An arginine on an exposed β-strand sits at the centre of this site, offering a binder both its backbone edge and its long, charged side chain. It belongs to a bacterial endonuclease domain-containing protein, of which the sequence here may be a single domain, and the binder is a nanobody. All structures and effects described are computed, and none has been confirmed by experiment.

Target sequence: MTPAEKLLWQEVRANKLGVRFRRQQIIAGFIVDFYCHKAALVVEVDGDIHDLQPEEDARREKVLSALGLRIVRFRNDEVVRNLSAVVRRIRKPVS

Starting nanobody: EVQLVESGGGVVQPGGSLRLSCAASGFTLSTYVMYWYRQAAGIERELIASIYRNGDTDYVDSVKGRFTISRDNSENTMYLQMNSLRAEDTGLYYCAKPRSTHPNVISYNEEYLYWGQGTLVTVSS

Co-folded model of the target and the binder:
């Protein structure tokens, strides 16, 4: 796990937000960073933007959306610099 | 083609009000979460308000109670009503939309947003 993912995990683990999160969950063949089943919520911490395949990203989002999952994305450095705001933005959809 | 055009910025005295508009084209605004950001000189862009697909809103503490995000779906336009303006509210105000075409995707990663050109708000005597 990246440093940002470790920081976020400490805030969501052990039902700290009132719901269970899992990390590195496999859903429909995709590995997602964090997953809350009760809220049907996937949380992604984006690393560096590289030559990602836009078609592959769109396919991933389409498949996960078709399963009724909400997807919330944060930039790695925002998690490190502004963890409390990130947690607040996750707490809203799980509450 | 996605386009966002902000307007309504200007110079206003402390305690005054302004209403910003964000005219959207190339997509249906109510389908997505939409955002207002602002940027003061020498500071990183700050997310200040969001309006979600279902109409729910969220605000950063510094503007809560003074600013209201809203939208008019018939005009495909989002608004930011700014009341009780303070000097620290001075900055360039942007509306933003997730680049994703899927309504279930909410992005707080600025690299995954479409941006308008911004409208300048100056609060000074």

Residues are numbered sequentially along each chain, not by an antibody scheme. The central arginine is target R73. The nanobody's CDR3 runs alongside it, with N104, I106 and Y108 making backbone hydrogen bonds to target I71 and R73. Outside this loop, binder D58 in CDR2 forms a salt bridge with target R88, and framework E44 forms one with target R81. Each round mutates the best design so far, called the reference.

Round 1 combines N104I and N109Y in CDR3, and the pair is predicted to weaken binding greatly. In the reference, N104 lies against target S65 and R70 and hydrogen bonds to the backbone of L69 and I71, while N109 hydrogen bonds to target D46 and rests on R75. The variant cannot be placed reliably on the target. Losing the small polar amides may be the cause, but neither mutation can be blamed alone.

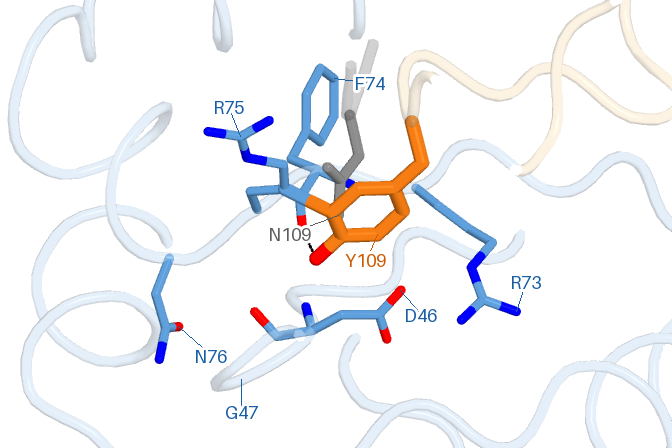
N109Y beside target D46, R73 and R75, with the old side chain in gray, the new one in orange and target residues in blue. Dashes in these pictures mark polar contacts in a single prediction; the text follows the consensus of the predictions, so the two can differ.

Round 2 pairs D58R with N109L and is expected to reduce affinity sharply. Arginine puts a positive charge where aspartate paired with target R88, and a leucine side chain cannot hydrogen bond to target D46. Either could be costly, and no dependable binding mode emerges to distinguish them. The starting design remains the reference.

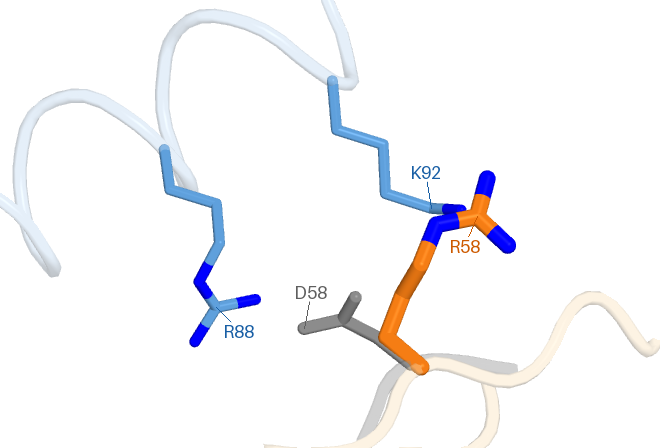
D58R near target R88 and K92, with the variant laid onto the earlier design's pose.

In round 3, CDR3 receives E110P, and the modelled interface improves. The glutamate only grazes target R75, whereas proline packs against it. Proline also restricts the backbone, which may hold the loop in a suitable shape. Elsewhere, binder E44 gains a salt bridge to R75, although it also comes close to the like charge of target D77. E110P is carried forward.

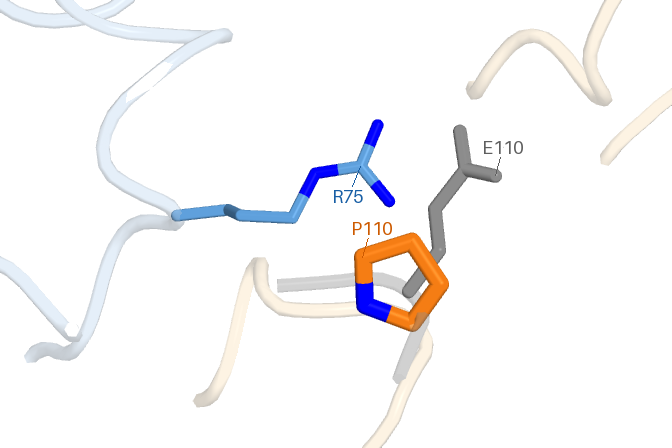
E110P next to target R75.

Round 4 tests Y108L, which is predicted to be severely damaging. The tyrosine lies across target V72, F74 and R89 while its backbone pairs with R73. With leucine, the complex has no well-defined arrangement. Since this is a single mutation, it suggests that hydrophobicity is insufficient here and that the broad ring is needed to span the strand and the neighbouring helix.

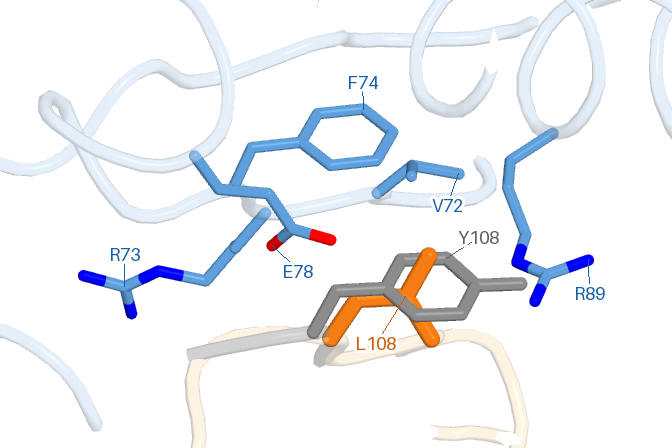
Y108L among target V72, R73, F74 and R89.

D58K, in round 5, is predicted to diminish binding greatly. The reference has its salt bridge from D58 to target R88, while the variant finds no convincing position on the target. A likely reason is charge reversal, because the lysine would face a helix carrying R88, R89 and K92. A positive residue here is thus enough to upset the prediction without any change at binder position 109.

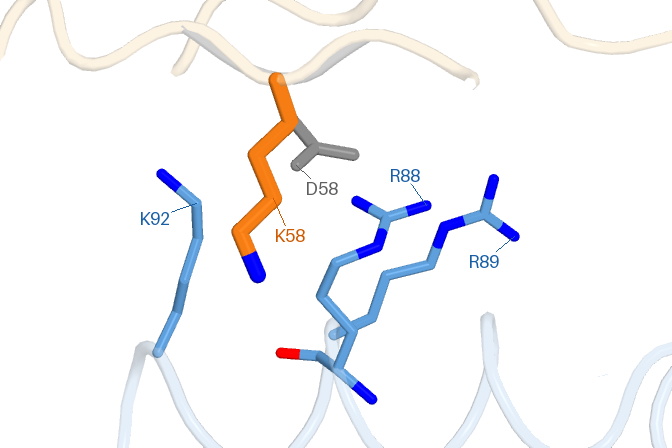
D58K with target R88, R89 and K92, the variant superimposed on the earlier design's pose.

Round 6 tries D58I, and the modelled interface deteriorates. Isoleucine gives up the salt bridge to target R88 and leans on target K92 instead. The penalty is smaller than with lysine, consistent with losing an attraction without adding a repulsion, but the nonpolar contact apparently cannot replace the charge pair.

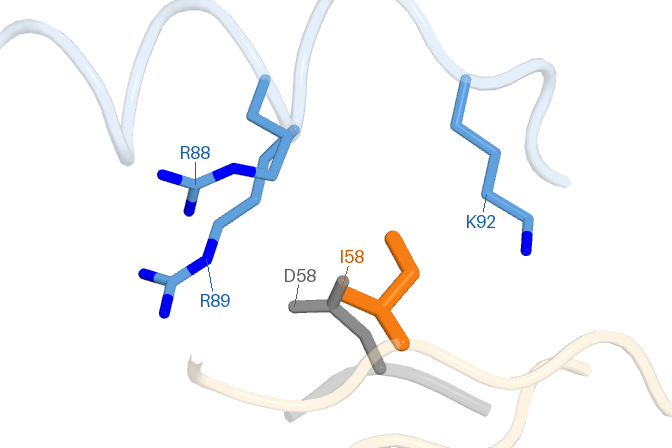
D58I facing target R88, R89 and K92.

Round 7 introduces N104W, which is expected to reduce affinity. In the current reference, N104 makes a backbone hydrogen bond with target I71. Tryptophan keeps that bond and adds packing against target S65 and R70, so the contacts alone do not explain the loss. A bulky ring may simply suit this part of the loop less well than a small polar group.

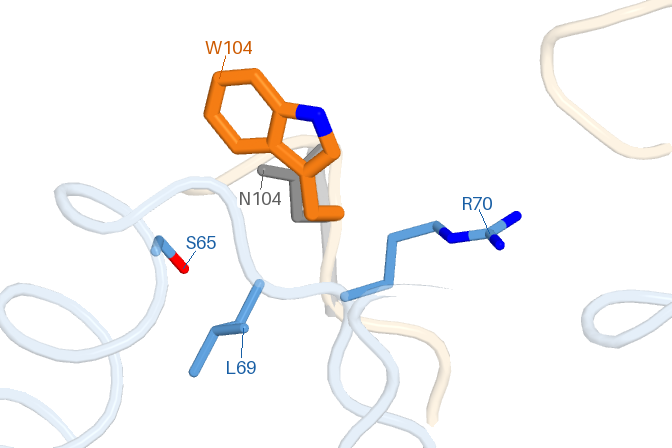
N104W alongside target S65, L69 and R70.

Round 8 makes D58Q and N104L together, and the modelled interface deteriorates badly. Glutamine is polar but lacks the charge that pairs with target R88. Leucine replaces the asparagine whose backbone bonds to target I71. The variant's placement is too uncertain to show new contacts, and the loss cannot be divided between the mutations.

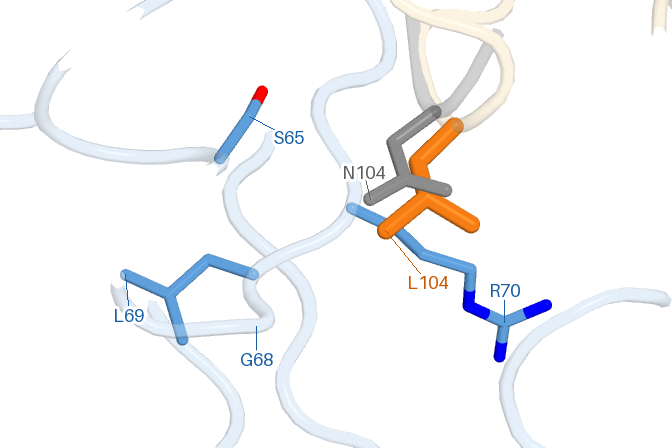
N104L near target S65, G68, L69 and R70.

Y112N, the CDR3 mutation of round 9, is predicted to be tolerated, with essentially no change. The tyrosine touches target D46, L52 and R73 and hydrogen bonds to target D57 and R73. Asparagine replaces all this with a hydrogen bond to D46. The ring's extensive contacts therefore seem to bring little net benefit. The reference stays as it is.

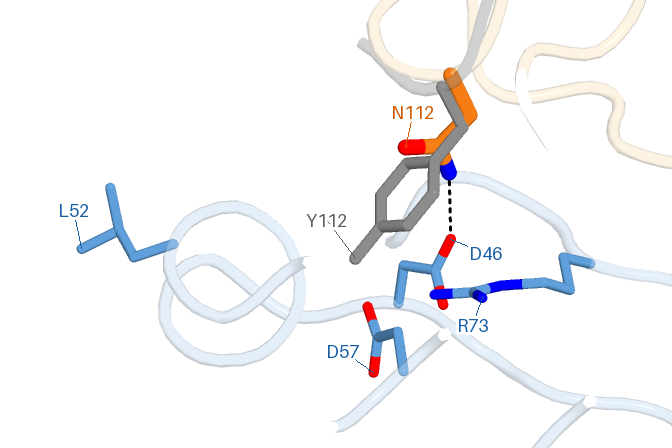
Y112N with target D46, L52, D57 and R73.

Round 10 makes Y112L, which is predicted to strengthen binding. Leucine retains only the packing against target R73, and farther along the loop binder N104 gains a hydrogen bond to target S65. Perhaps the polar bonds of tyrosine or asparagine barely repay the cost of shedding water, while leucine covers the arginine's hydrocarbon stem without that cost. Y112L joins E110P in the reference.

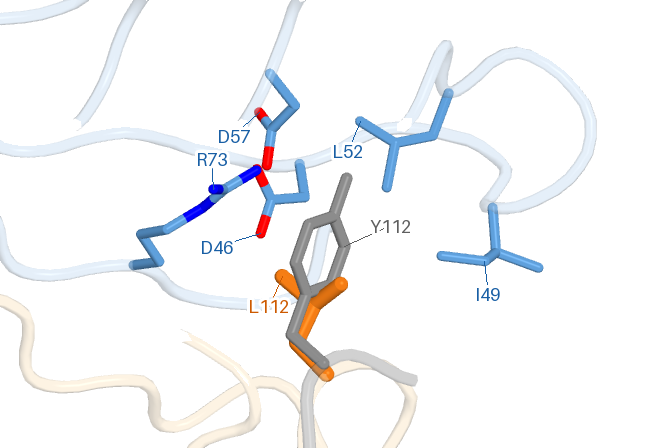
Y112L amid target D46, I49, L52, D57 and R73.

Round 11 moves to CDR2 with R53I, and it is predicted to weaken binding. Neither the arginine nor the isoleucine makes a lasting contact with the target, so the interface offers no direct explanation.

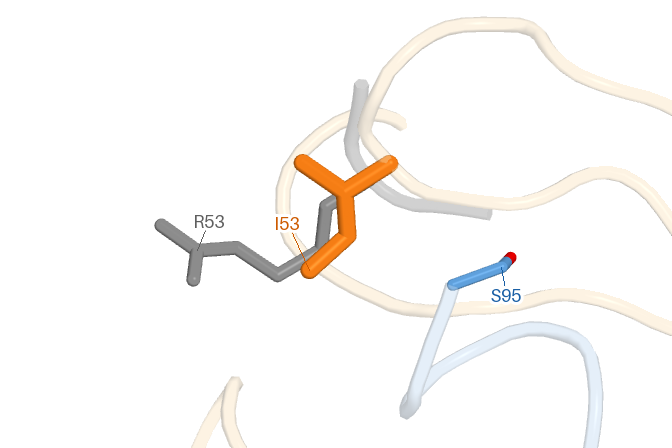
R53I shown with target S95.

R53F follows in round 12 and is expected to reduce affinity. Phenylalanine likewise has no persistent target partner. With both an aliphatic and an aromatic replacement faring worse, binder R53 may matter indirectly, perhaps by supporting loop shape or keeping an exposed surface polar. The arginine is retained.

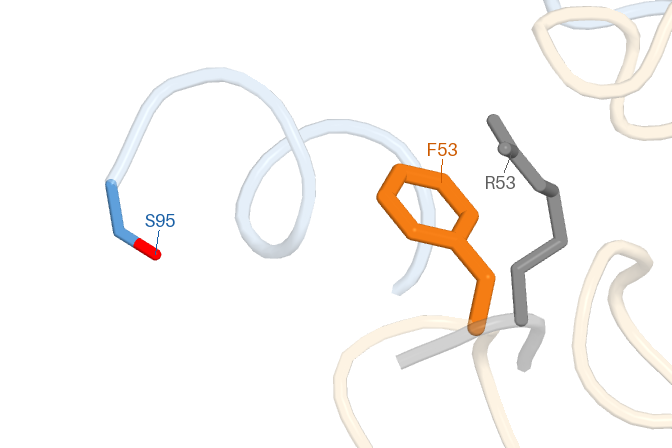
R53F shown with target S95.

In round 13, H102Y in CDR3 leaves predicted binding about the same. Histidine and tyrosine both rest on target E61, K62 and S65, along one face of a helix. That surface appears to accept either ring and to gain nothing from the larger one, and the reference keeps H102.

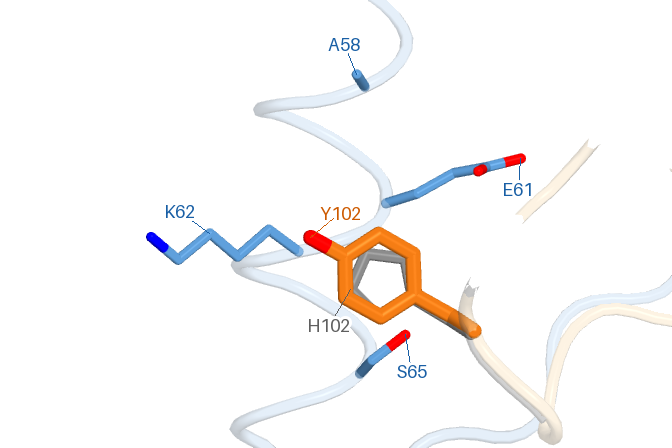
H102Y against target E61, K62 and S65.

Round 14 brings D58W, which is predicted to be highly damaging. The salt bridge to target R88 disappears, the tryptophan merely brushes target R89, and binder N104 loses its hydrogen bond to target S65. That distant loss suggests the large ring disturbs how the nanobody sits, in addition to removing a useful charge.

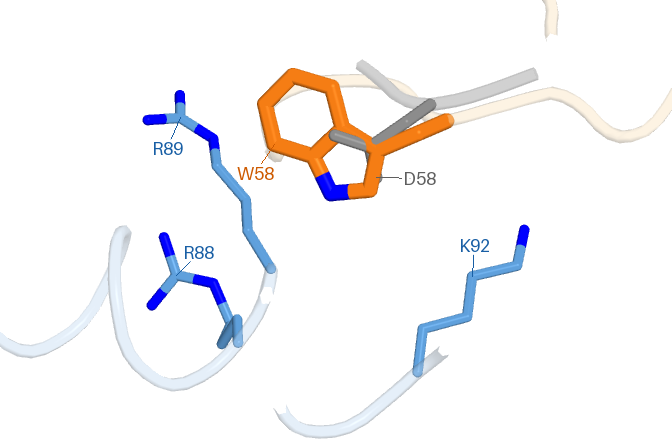
D58W beside target R88, R89 and K92.

Round 15 combines Y52F in CDR2 with E111D in CDR3, and together they are expected to enhance affinity. Binder residue 52 packs against target K92 with or without its hydroxyl. At position 111, aspartate keeps the glutamate's contact with target I49 and adds a salt bridge to target R75, presumably because the shorter chain places its charge better. That bridge is a plausible source of the gain, but neither mutation is tested alone. Both enter the reference.

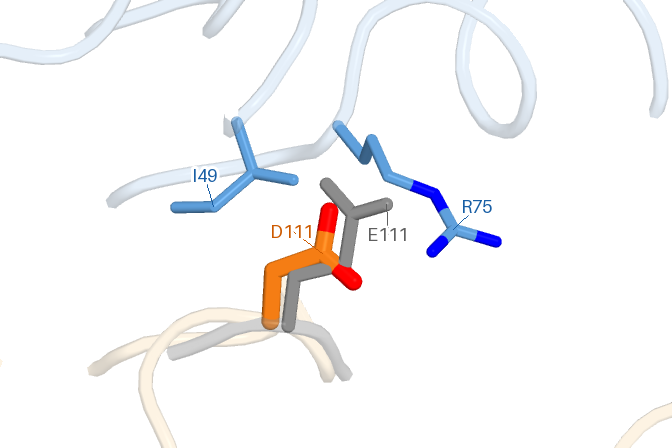
E111D with target I49 and R75.

With I106L in round 16, the modelled interface deteriorates. The backbone hydrogen bonds to target I71 and R73 persist, leucine adds contact with target V72, and binder N109 now touches target F74. These contacts do not account for the result. One possibility is that β-branched isoleucine better favors the extended backbone needed for strand pairing. I106 stays.

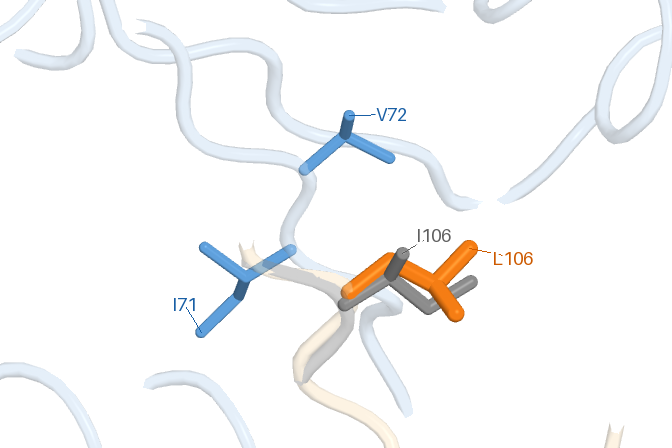
I106L next to target I71 and V72.

Round 17 tests D111Y, which is predicted to diminish binding. Tyrosine lies against target I49 and R75 but cannot form the aspartate's salt bridge with R75. This supports the inference that a well-placed negative charge is worth more here than extra surface, and D111 is kept.

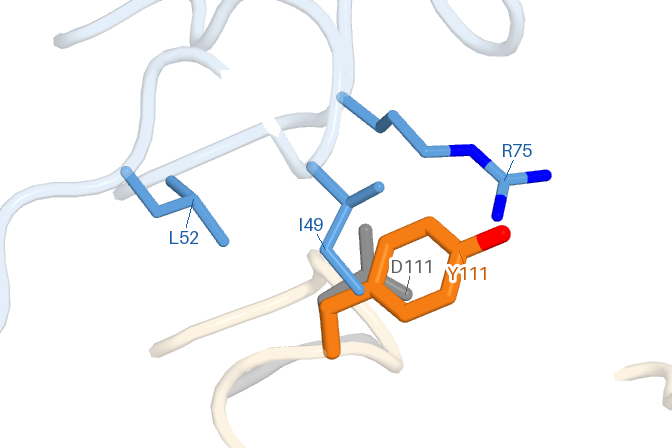
D111Y near target I49, L52 and R75.

The best design is the reference from round 15. It carries Y52F, E110P, E111D and Y112L, and its confidently modelled interface is far better than that of the starting nanobody.

Final nanobody: EVQLVESGGGVVQPGGSLRLSCAASGFTLSTYVMYWYRQAAGIERELIASIFRNGDTDYVDSVKGRFTISRDNSENTMYLQMNSLRAEDTGLYYCAKPRSTHPNVISYNPDLLYWGQGTLVTVSS

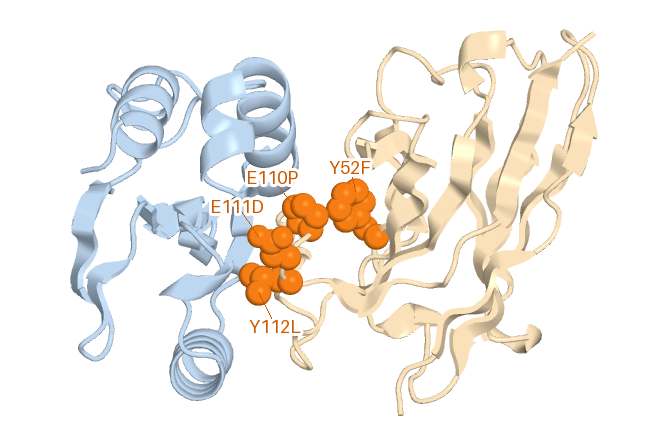
The whole final complex, with the target in pale blue, the binder in pale orange and the side chains that differ from the start as orange spheres.

Against this target, the predictions favor a CDR3 that pairs its backbone with the strand at I71 and R73. Along that stretch of the binder, they prefer a small polar asparagine at 104, β-branched isoleucine at 106 and an aromatic tyrosine at 108 covering target V72, F74 and R89. Binder position 102 accepts histidine or tyrosine. N109 keeps its hydrogen bond to target D46, although its own importance is never isolated. Beyond it, the favored residues are proline at 110 against target R75 and leucine at 112 against target R73.

Around this core, the predictions favor acids facing the target's arginines: binder D58 with R88, D111 with R75, and E44 with R75 and R81. They disfavor every tested replacement of D58, especially a positive or very bulky one. They also disfavor hydrophobic replacements at binder positions 53 and 104, leucine at 106 or 108, and trading a salt bridge for additional packing.